# Tuning a minibinder against signal peptidase I

The target was signal peptidase I from a Chloroflexota bacterium, possibly just one domain of it.

Target sequence: MSLFRSAAALVVGGSAFLFRSHFRVHGDSMSPGLRHGDLLHVIPRLWTPGRFERGAVVVAMSPVEDGSFWVKRVIGLPGEFVAFDYDGAVLIDDAPLPEPYRSGTSYEPVTPREQQRSTPWLCDDGYFLMGDNRDDSNDSRRYGPAPFHTIVGRVWFRWPSRRAALLRERAQ

Starting minibinder: MSEELKELFKKKFNIDAEMGEAIDPRNRRYPAFRYGNKVGYVDSKGVVRRYEMNDDGSYELIATYKDLDEFFA

Computed backbone of the complex, before any changes:
């Protein structure tokens, strides 16, 4: 838990470059756990020992557009095969992954809909990232695993937007 | 829990703290608070950790308290 205290050696080094550490959530790909308008504070990957754990929420560079970012959950770890059965359950090396954070059940296999399982993705040295809102997320199911160097860091703090919450309440 | 914590900040410190969540590496969520340039959270053992945010957006741990009673004492 005291990882930042252990990394106090960066203070001794005297050269701290500014990293973008705050990101505003746009859209609903991580709903309901993260909402549109939430402000996220991110621990840079360089301050996190080892690799990201399965289930961690990360901010990564978007593969779609230069200079943009997306927030997703780590589903597949380096060296693993990620596949989906026909009802949308995630299989890690052919074993079902429990996913209490998930909403929605759909996946979009590349091949015909009569398929029982998707063709596996090999994570190689990267991470398979998915939104929690499976029916409304553009993620590794389309673009493949994310290389480690494209991950900015792990979400540490979440600050809900009062304005966005009020607008949601009015819409009901 | 967050509403109770927000009320304690108002009652004990006269601060309208903003409530949120801290998320650990295993994606567990803990009550978090911020006011001014300070942030903190209460972990699974009830330990309160408080940080100050530097101008560069980094955080420095400034105090650890064994529980909320010590924090608000």
């Amino acid at each position: 838990m005291s990882l930042f205290r252990s990394a106090a050696a960066l203070v001794v080094g005297g050269s701290a470059f500014l990293f973008r550490s705050h990101f505003r959530v746009h859209g609903d790909s991580m709903s309901p756990g993260l909402r549109h308008g939430d402000l996220l504070h991110v621990i840079p990957r360089l301050w996190t020992p080892g690799r990201f754990e399965r289930g961690a929420v990360v901010v990564a560079m978007s593969p779609v557009e230069d200079g943009s970012f997306w927030v997703k959950r780590v589903i597949g770890l380096p060296g693993e095969f990620v596949a989906f059965d026909y009802d949308g359950a995630v299989l890690i090396d052919d074993a079902p992954l429990p996913e209490p954070y998930r909403s929605g059940t759909s996946y979009e296999p590349v091949t015909p809909r009569e398929q029982q399982r998707s063709t596996p993705w090999l994570c190689d040295d990267g991470y398979f990232l998915m939104g929690d809102n499976r029916d409304d997320s553009n993620d590794s199911r389309r673009y493949g695993p994310a290389p480690f160097h494209t991950i900015v860091g792990r979400v540490w703090f979440r600050w809900p937007s009062r304005r966005a919450a009020l607008l949601r309440e009015r819409a009901q | 829990m967050s509403e109770e914590l927000k009320e304690l900040f108002k009652k004990k410190f006269n601060i309208d703290a903003e409530m949120g969540e801290a998320i650990d590496p295993r994606n567990r969520r803990y009550p978090a608070f911020r006011y001014g340039n300070k942030v903190g959270y209460v972990d699974s053992k009830g330990v309160v950790r408080r940080y100050e945010m530097n101008d560069d957006g980094s955080y420095e741990l400034i105090a650890t308290y064994k529980d909320l009673d010590e924090f608000f004492a």

All structures and binding effects here are model predictions, and experiments might show something different.

## 1. E21I and L61K

Relative to the starting design, our first reference, E21I with L61K weakened the predicted association. Binder Glu21 had formed a backbone hydrogen bond and a salt bridge with target Arg158. Isoleucine kept only the backbone bond, and binder Arg29 lost its hold on target Gly33. Position 61 made no steady contact either way, so the missing charge pair was the likelier cause.

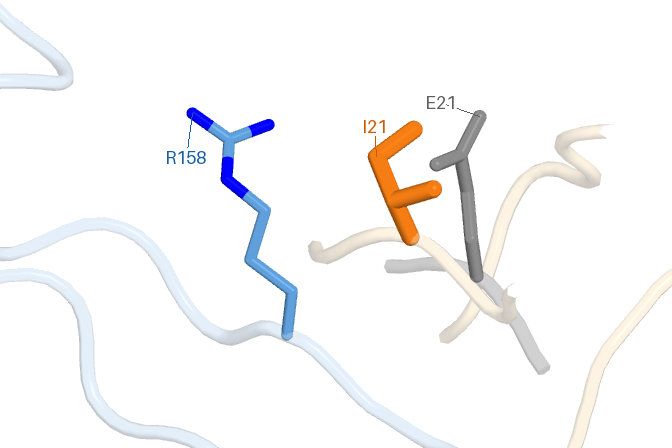
E21I beside target Arg158, with the old side chain gray, the new one orange and target residues blue. Only one of the repeated predictions is pictured each time, with dashes for its possible hydrogen bonds; the discussion ignores those that don't recur across predictions.

## 2. F33I and Y41I

F33I with Y41I seemed to hurt predicted binding badly. Binder position 33 still only grazed target Trp159, and Ile41 rested on target Phe157 as Tyr41 had. The contacts did not explain the drop, though losing aromatic bulk may have loosened the binder's sheet.

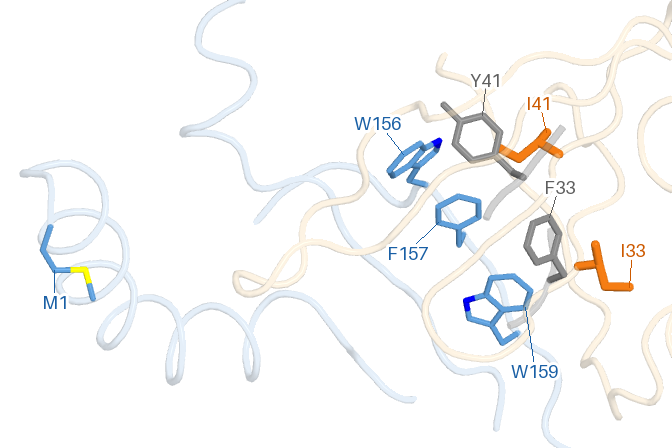
Y41I and F33I with target Trp156, Phe157 and Trp159.

## 3. R26A and M53E

R26A with M53E made the modelled interaction stronger, and this mutant became the reference. Binder Met53 had hardly reached target His22, whereas glutamate lay against it and formed a hydrogen bond, a natural pairing for a carboxylate and a histidine. The new bond may have outweighed the losses: Ala26 gave up a salt bridge to the target's Glu53, and binder Tyr59 stopped packing against target His41, though it hydrogen-bonded there.

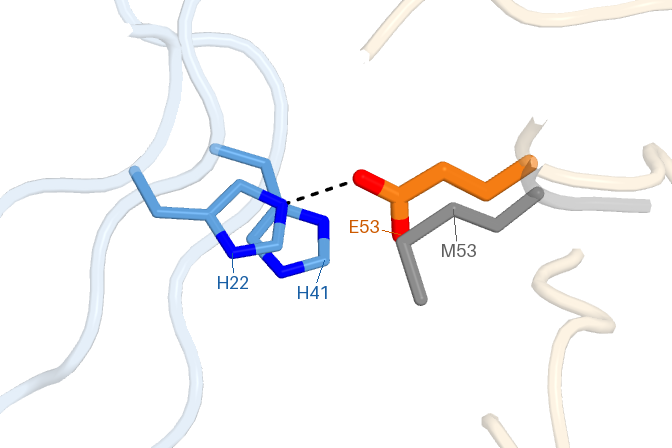
M53E with target His22 and His41.

## 4. M19E and A22S

The M19E/A22S mutant's predicted binding fell far short of the reference. Binder Ser22 kept alanine's contact with target Phe157 and added a hydrogen bond to the backbone of target Trp156. Position 19 remained at the fringe of target Trp159 and Pro160. Nothing obvious was lost, but a charge beside those nonpolar rings may have been unwelcome.

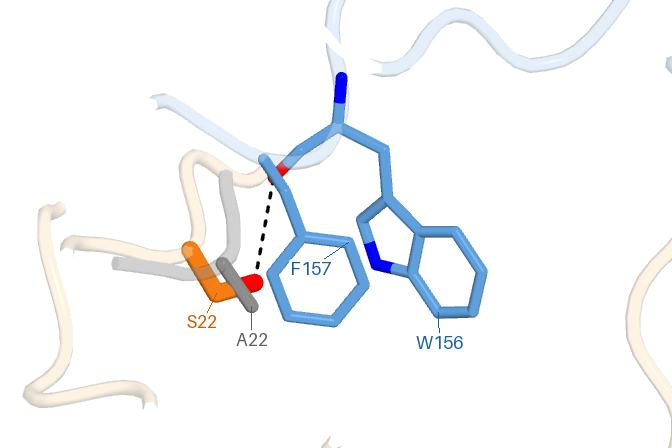
A22S with target Trp156 and Phe157.

## 5. Y51L and N54H

The Y51L/N54H mutant was expected to lose much of its affinity. Binder Leu51 still touched target Trp156, and position 54 had no steady partner before or after. Leucine may have covered the tryptophan less well than tyrosine's flat ring.

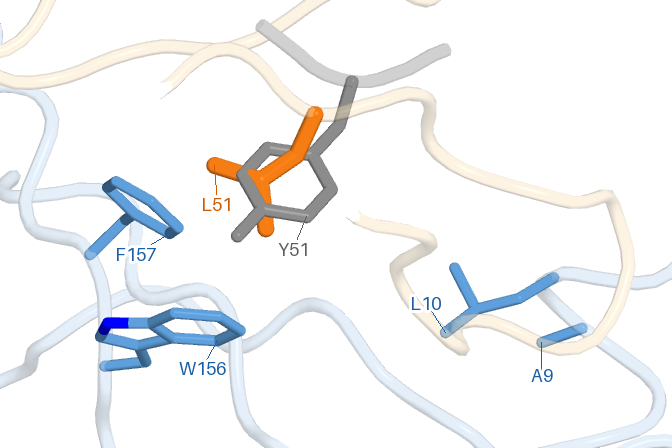
Y51L with target Ala9, Leu10, Trp156 and Phe157.

## 6. E21Y, I23D and Y59D

Together, E21Y, I23D and Y59D greatly weakened the computed association. Binder Tyr21 leaned on target Arg158 but could not form the salt bridge. Asp23 lost isoleucine's backbone hydrogen bond to target Arg154, while Asp59 retained contacts with target His41 and Trp156. Binder Arg29 and Glu53 also lost their hydrogen bonds. Placing carboxylates near the target's aromatic strand probably added to the damage.

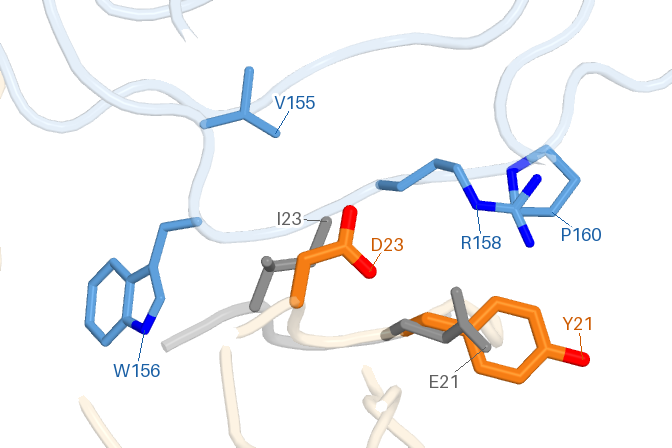
I23D and E21Y with target Val155, Trp156, Arg158 and Pro160.

## 7. G20I and R34V

G20I with R34V appeared very harmful to predicted binding, leaving no reliable bound structure. Binder Gly20 had skimmed target residues Arg158 to Pro160, and Arg34 had lain against target Trp159. Isoleucine may have crowded the strand, or valine may have been too short to cover the ring.

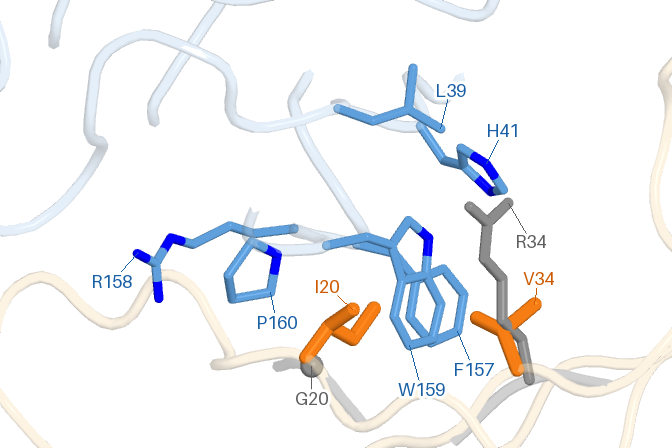
G20I and R34V laid onto the earlier pose, with target Arg158, Trp159 and Pro160.

## 8. F33N, S58G and E60P

F33N, S58G and E60P made the predicted interaction much weaker, and the binder could not be placed with confidence. Binder Ser58 had touched target Trp47, Phe33 had only brushed target Trp159, and Glu60 had no steady partner. Glycine and proline are poor strand formers, so the binder's own fold may have suffered.

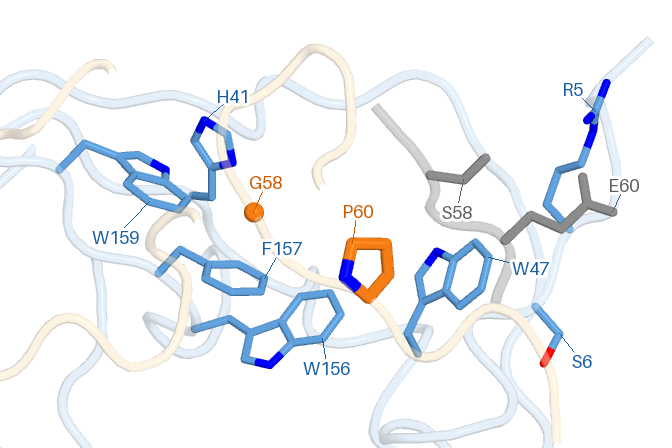
S58G and E60P laid onto the earlier pose, with target His41, Trp47 and Trp156.

## 9. P25A, N27L and Y59H

The P25A/N27L/Y59H mutant badly underperformed the reference in predicted binding, again without a trustworthy complex. In the reference, binder Pro25 sat against target Arg154, Asn27 hydrogen-bonded to target Arg73, and Tyr59 engaged target His41 and Trp156. With all these disturbed, no single swap could be blamed.

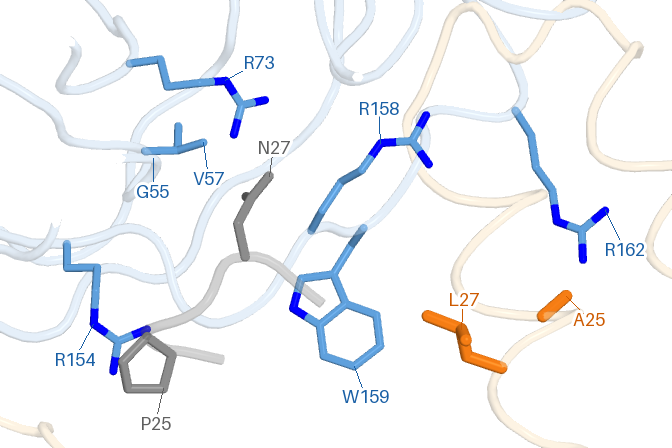
N27L and P25A laid onto the earlier pose, with target Gly55, Val57, Arg73 and Arg154.

## 10. E18F, N54H and Y59L

The E18F/N54H/Y59L mutant was predicted to keep roughly the reference's affinity and was not carried forward. Binder Phe18 spread over target Trp159, Pro160, Arg162 and Ala165, where glutamate had made only glancing contact. His54 hydrogen-bonded to target Arg5. Leu59 lost the hydrogen bond to target His41 but nestled against it, Trp156 and Phe157. Extra contacts brought no net gain, although tolerance of N54H here pointed toward Y51L as the problem in mutant 5.

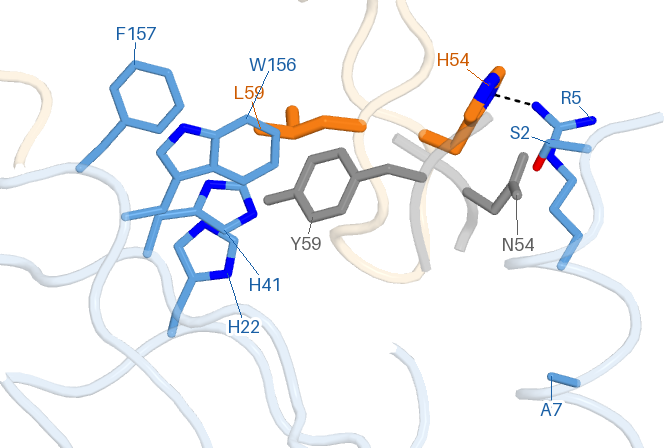
Y59L and N54H with target Arg5, His41, Trp156 and Phe157.

## 11. E21I and A26P

E21I with A26P weakened the modelled association. Binder Ile21 rested on target Arg158 without the salt bridge. The backbone of binder Pro26 gained a hydrogen bond to target Arg73, while Asn27 lost its own. Every replacement of Glu21 had now accompanied a decline, suggesting that its charge mattered.

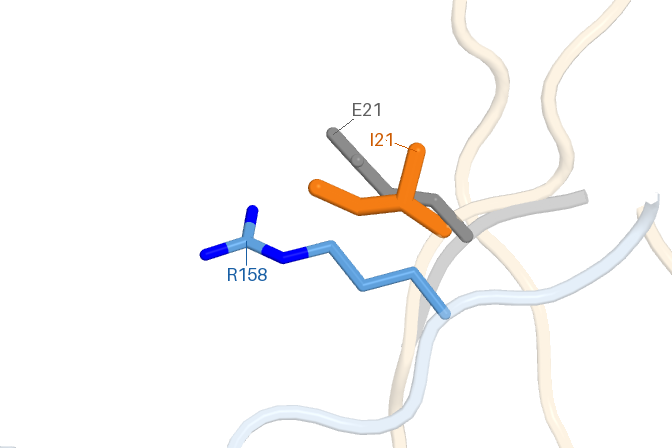
E21I with target Arg158.

## 12. F33K, R34L and E53M

F33K, R34L and E53M seemed to cost a great deal of predicted binding, and no convincing complex emerged. The swaps removed the binder glutamate that bonded to target His22 and the arginine that covered target Trp159. Lysine also replaced Phe33, which hardly met the target but may have supported the fold.

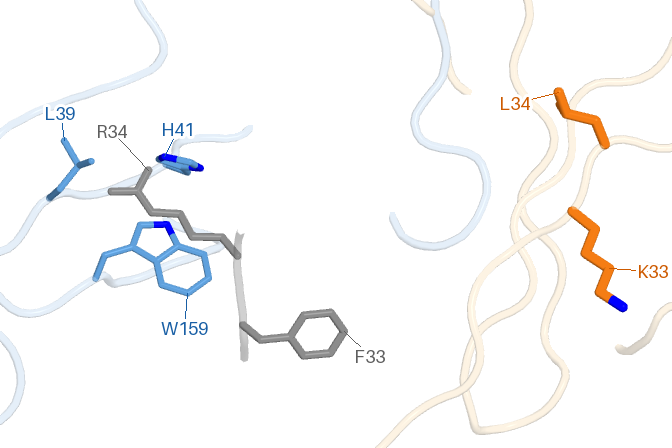
R34L and F33K laid onto the earlier pose, with target Leu39, His41 and Trp159.

## 13. V39A, Y51I and Y59F

V39A, Y51I and Y59F left the computed interaction far weaker. Binder Val39 had touched target Phe157 and Trp159, and alanine reached neither, probably leaving a hydrophobic gap. Ile51 contacted target Trp156 and Phe157. Phe59 lay against target Ile43 and Trp156 but lacked the hydroxyl to bond with His41.

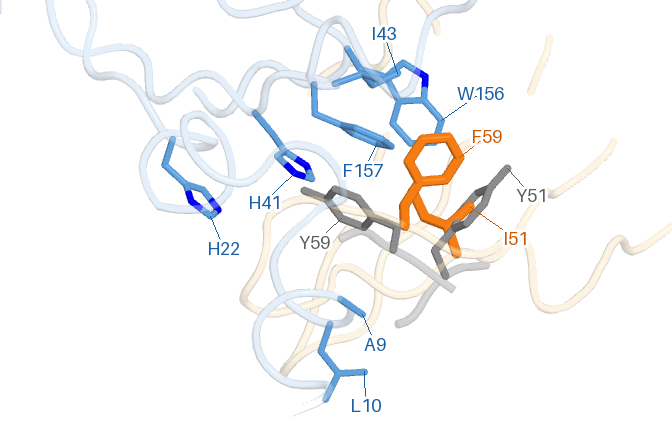
Y59F and Y51I with target His41, Ile43, Trp156 and Phe157.

## 14. D16E, A22S and N27G

The D16E/A22S/N27G mutant outperformed the reference in predicted binding and replaced it. Binder Ser22 again bonded to the backbone of target Trp156. Gly27 gave up the hydrogen bond to target Arg73, and position 16 stayed out of contact. Binder Ile23 now packed against target Val57, and Tyr59 traded its hydrogen bond for packing against target His41 and Phe157. Glycine may have let the binder settle closer, though no swap was isolated. Serine's presence here cast suspicion on M19E in mutant 4.

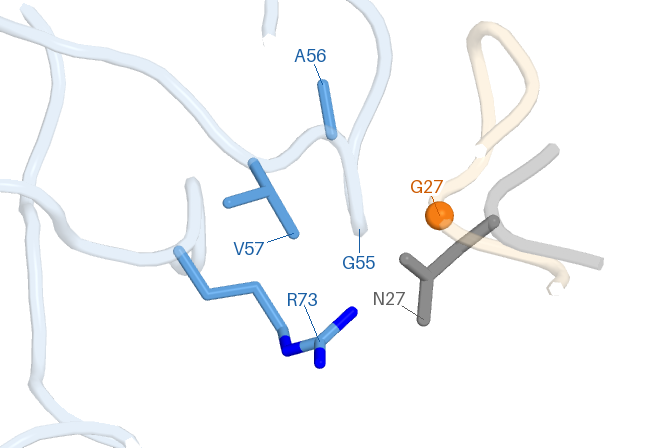
N27G with target Gly55, Ala56, Val57 and Arg73.

## 15. P25Y and G27E

The P25Y/G27E mutant was expected to lose affinity. Binder Glu27 gained a salt bridge to target Arg73, a hydrogen bond to the Val57 backbone, and packing against Gly55 and Ala56. However, Tyr25 largely lost proline's contact with target Arg154, binder Ser22 lost its hydrogen bond, and Ile23 left target Val57. The larger side chains may have unseated the binder's first strand.

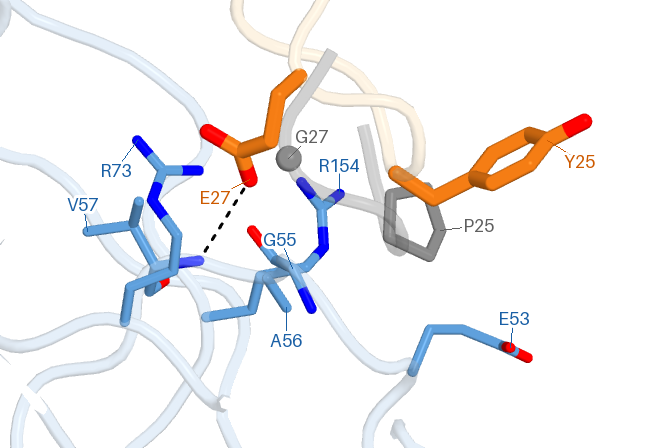
G27E and P25Y with target Gly55, Ala56, Val57, Arg73 and Arg154.

## 16. S22I and Y51W

S22I with Y51W sharply weakened the predicted association. Binder Ile22 pressed against target Trp156 and Phe157 but could not make serine's hydrogen bond. Trp51 stayed on target Trp156, while binder Tyr59 left Phe157. Both swaps added bulk to what was probably already a snug site.

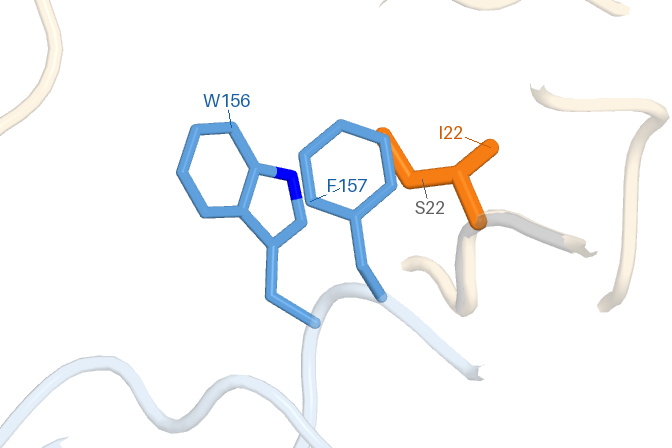
S22I with target Trp156 and Phe157.

## 17. M19E, F33L and D67S

M19E, F33L and D67S looked very damaging to modelled binding. Binder positions 19 and 33 still only grazed target Trp159, and position 67 stayed clear of the target. The contacts offered no explanation, but earlier mutants altering Met19 or Phe33 had also fared badly.

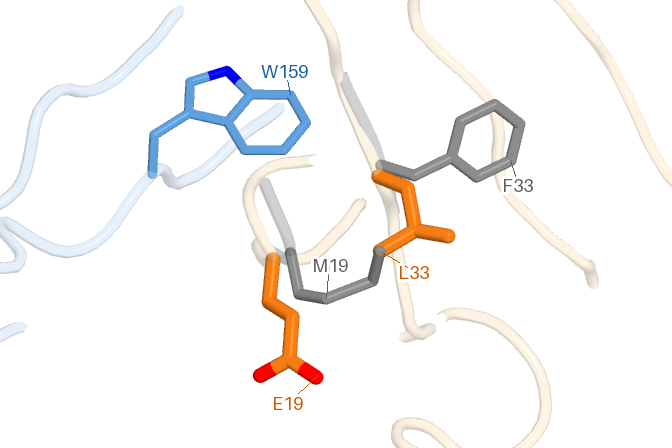
M19E and F33L with target Trp159.

## 18. N14P, F33L and Y59F

N14P, F33L and Y59F made the predicted interaction much weaker. Binder Phe59 kept tyrosine's packing against target His41, Trp156 and Phe157. Leu33 remained marginal to the interface and Pro14 outside it, though binder Ser22 lost its hydrogen bond. Such modest contact changes suggested a problem within the binder, perhaps again the loss of Phe33.

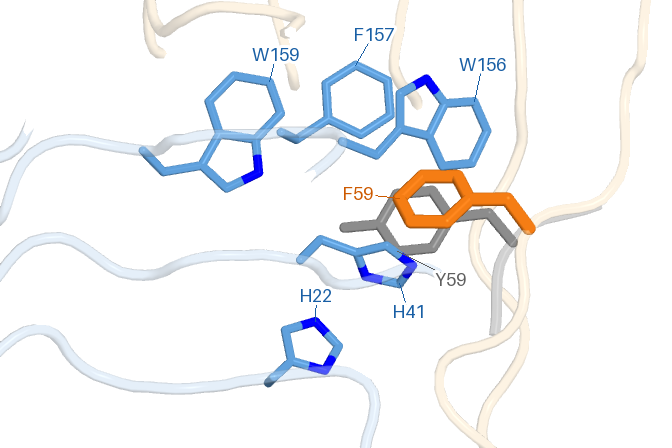
Y59F with target His41, Trp156 and Phe157.

## What this target wants

The best design was mutant 14, carrying D16E, A22S, R26A, N27G and M53E. Its predicted binding was far better than the starting design's, with a confidently modelled interface.

Final sequence: MSEELKELFKKKFNIEAEMGESIDPAGRRYPAFRYGNKVGYVDSKGVVRRYEENDDGSYELIATYKDLDEFFA

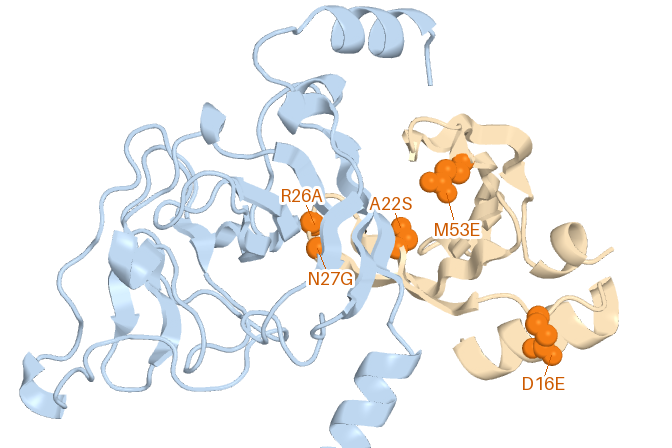
The final complex, with the target pale blue, the binder pale orange and side chains changed from the start as orange spheres.

The predictions favored a binder strand, Glu21 to Asp24, hydrogen-bonded along target Arg154 to Arg158. On the binder, that meant a negative charge at 21 for target Arg158, a small residue at 22, and hydrophobic Ile23 against target Val57. Pro25 rested on target Arg154, and the best design had compact residues at 26 and 27.

Target Trp156, Phe157 and Trp159 were covered by binder Ala32, Arg34, Val39, Tyr41, Tyr51 and Tyr59, whose side chains offered nonpolar surface. Position 59 appeared to tolerate leucine, while every mutant replacing Tyr51 fared much worse. At the edge, binder Glu53 supplied a hydrogen bond to target His22.

Since swaps always came in groups, these preferences remain inferences. The predictions argued against extra bulk at binder positions 20 and 22, negative charge at 19 or 23, shortening Arg34 or Val39, and replacing Phe33, however little it touched the target. New contacts were not enough when the existing strand pairing or aromatic packing gave way.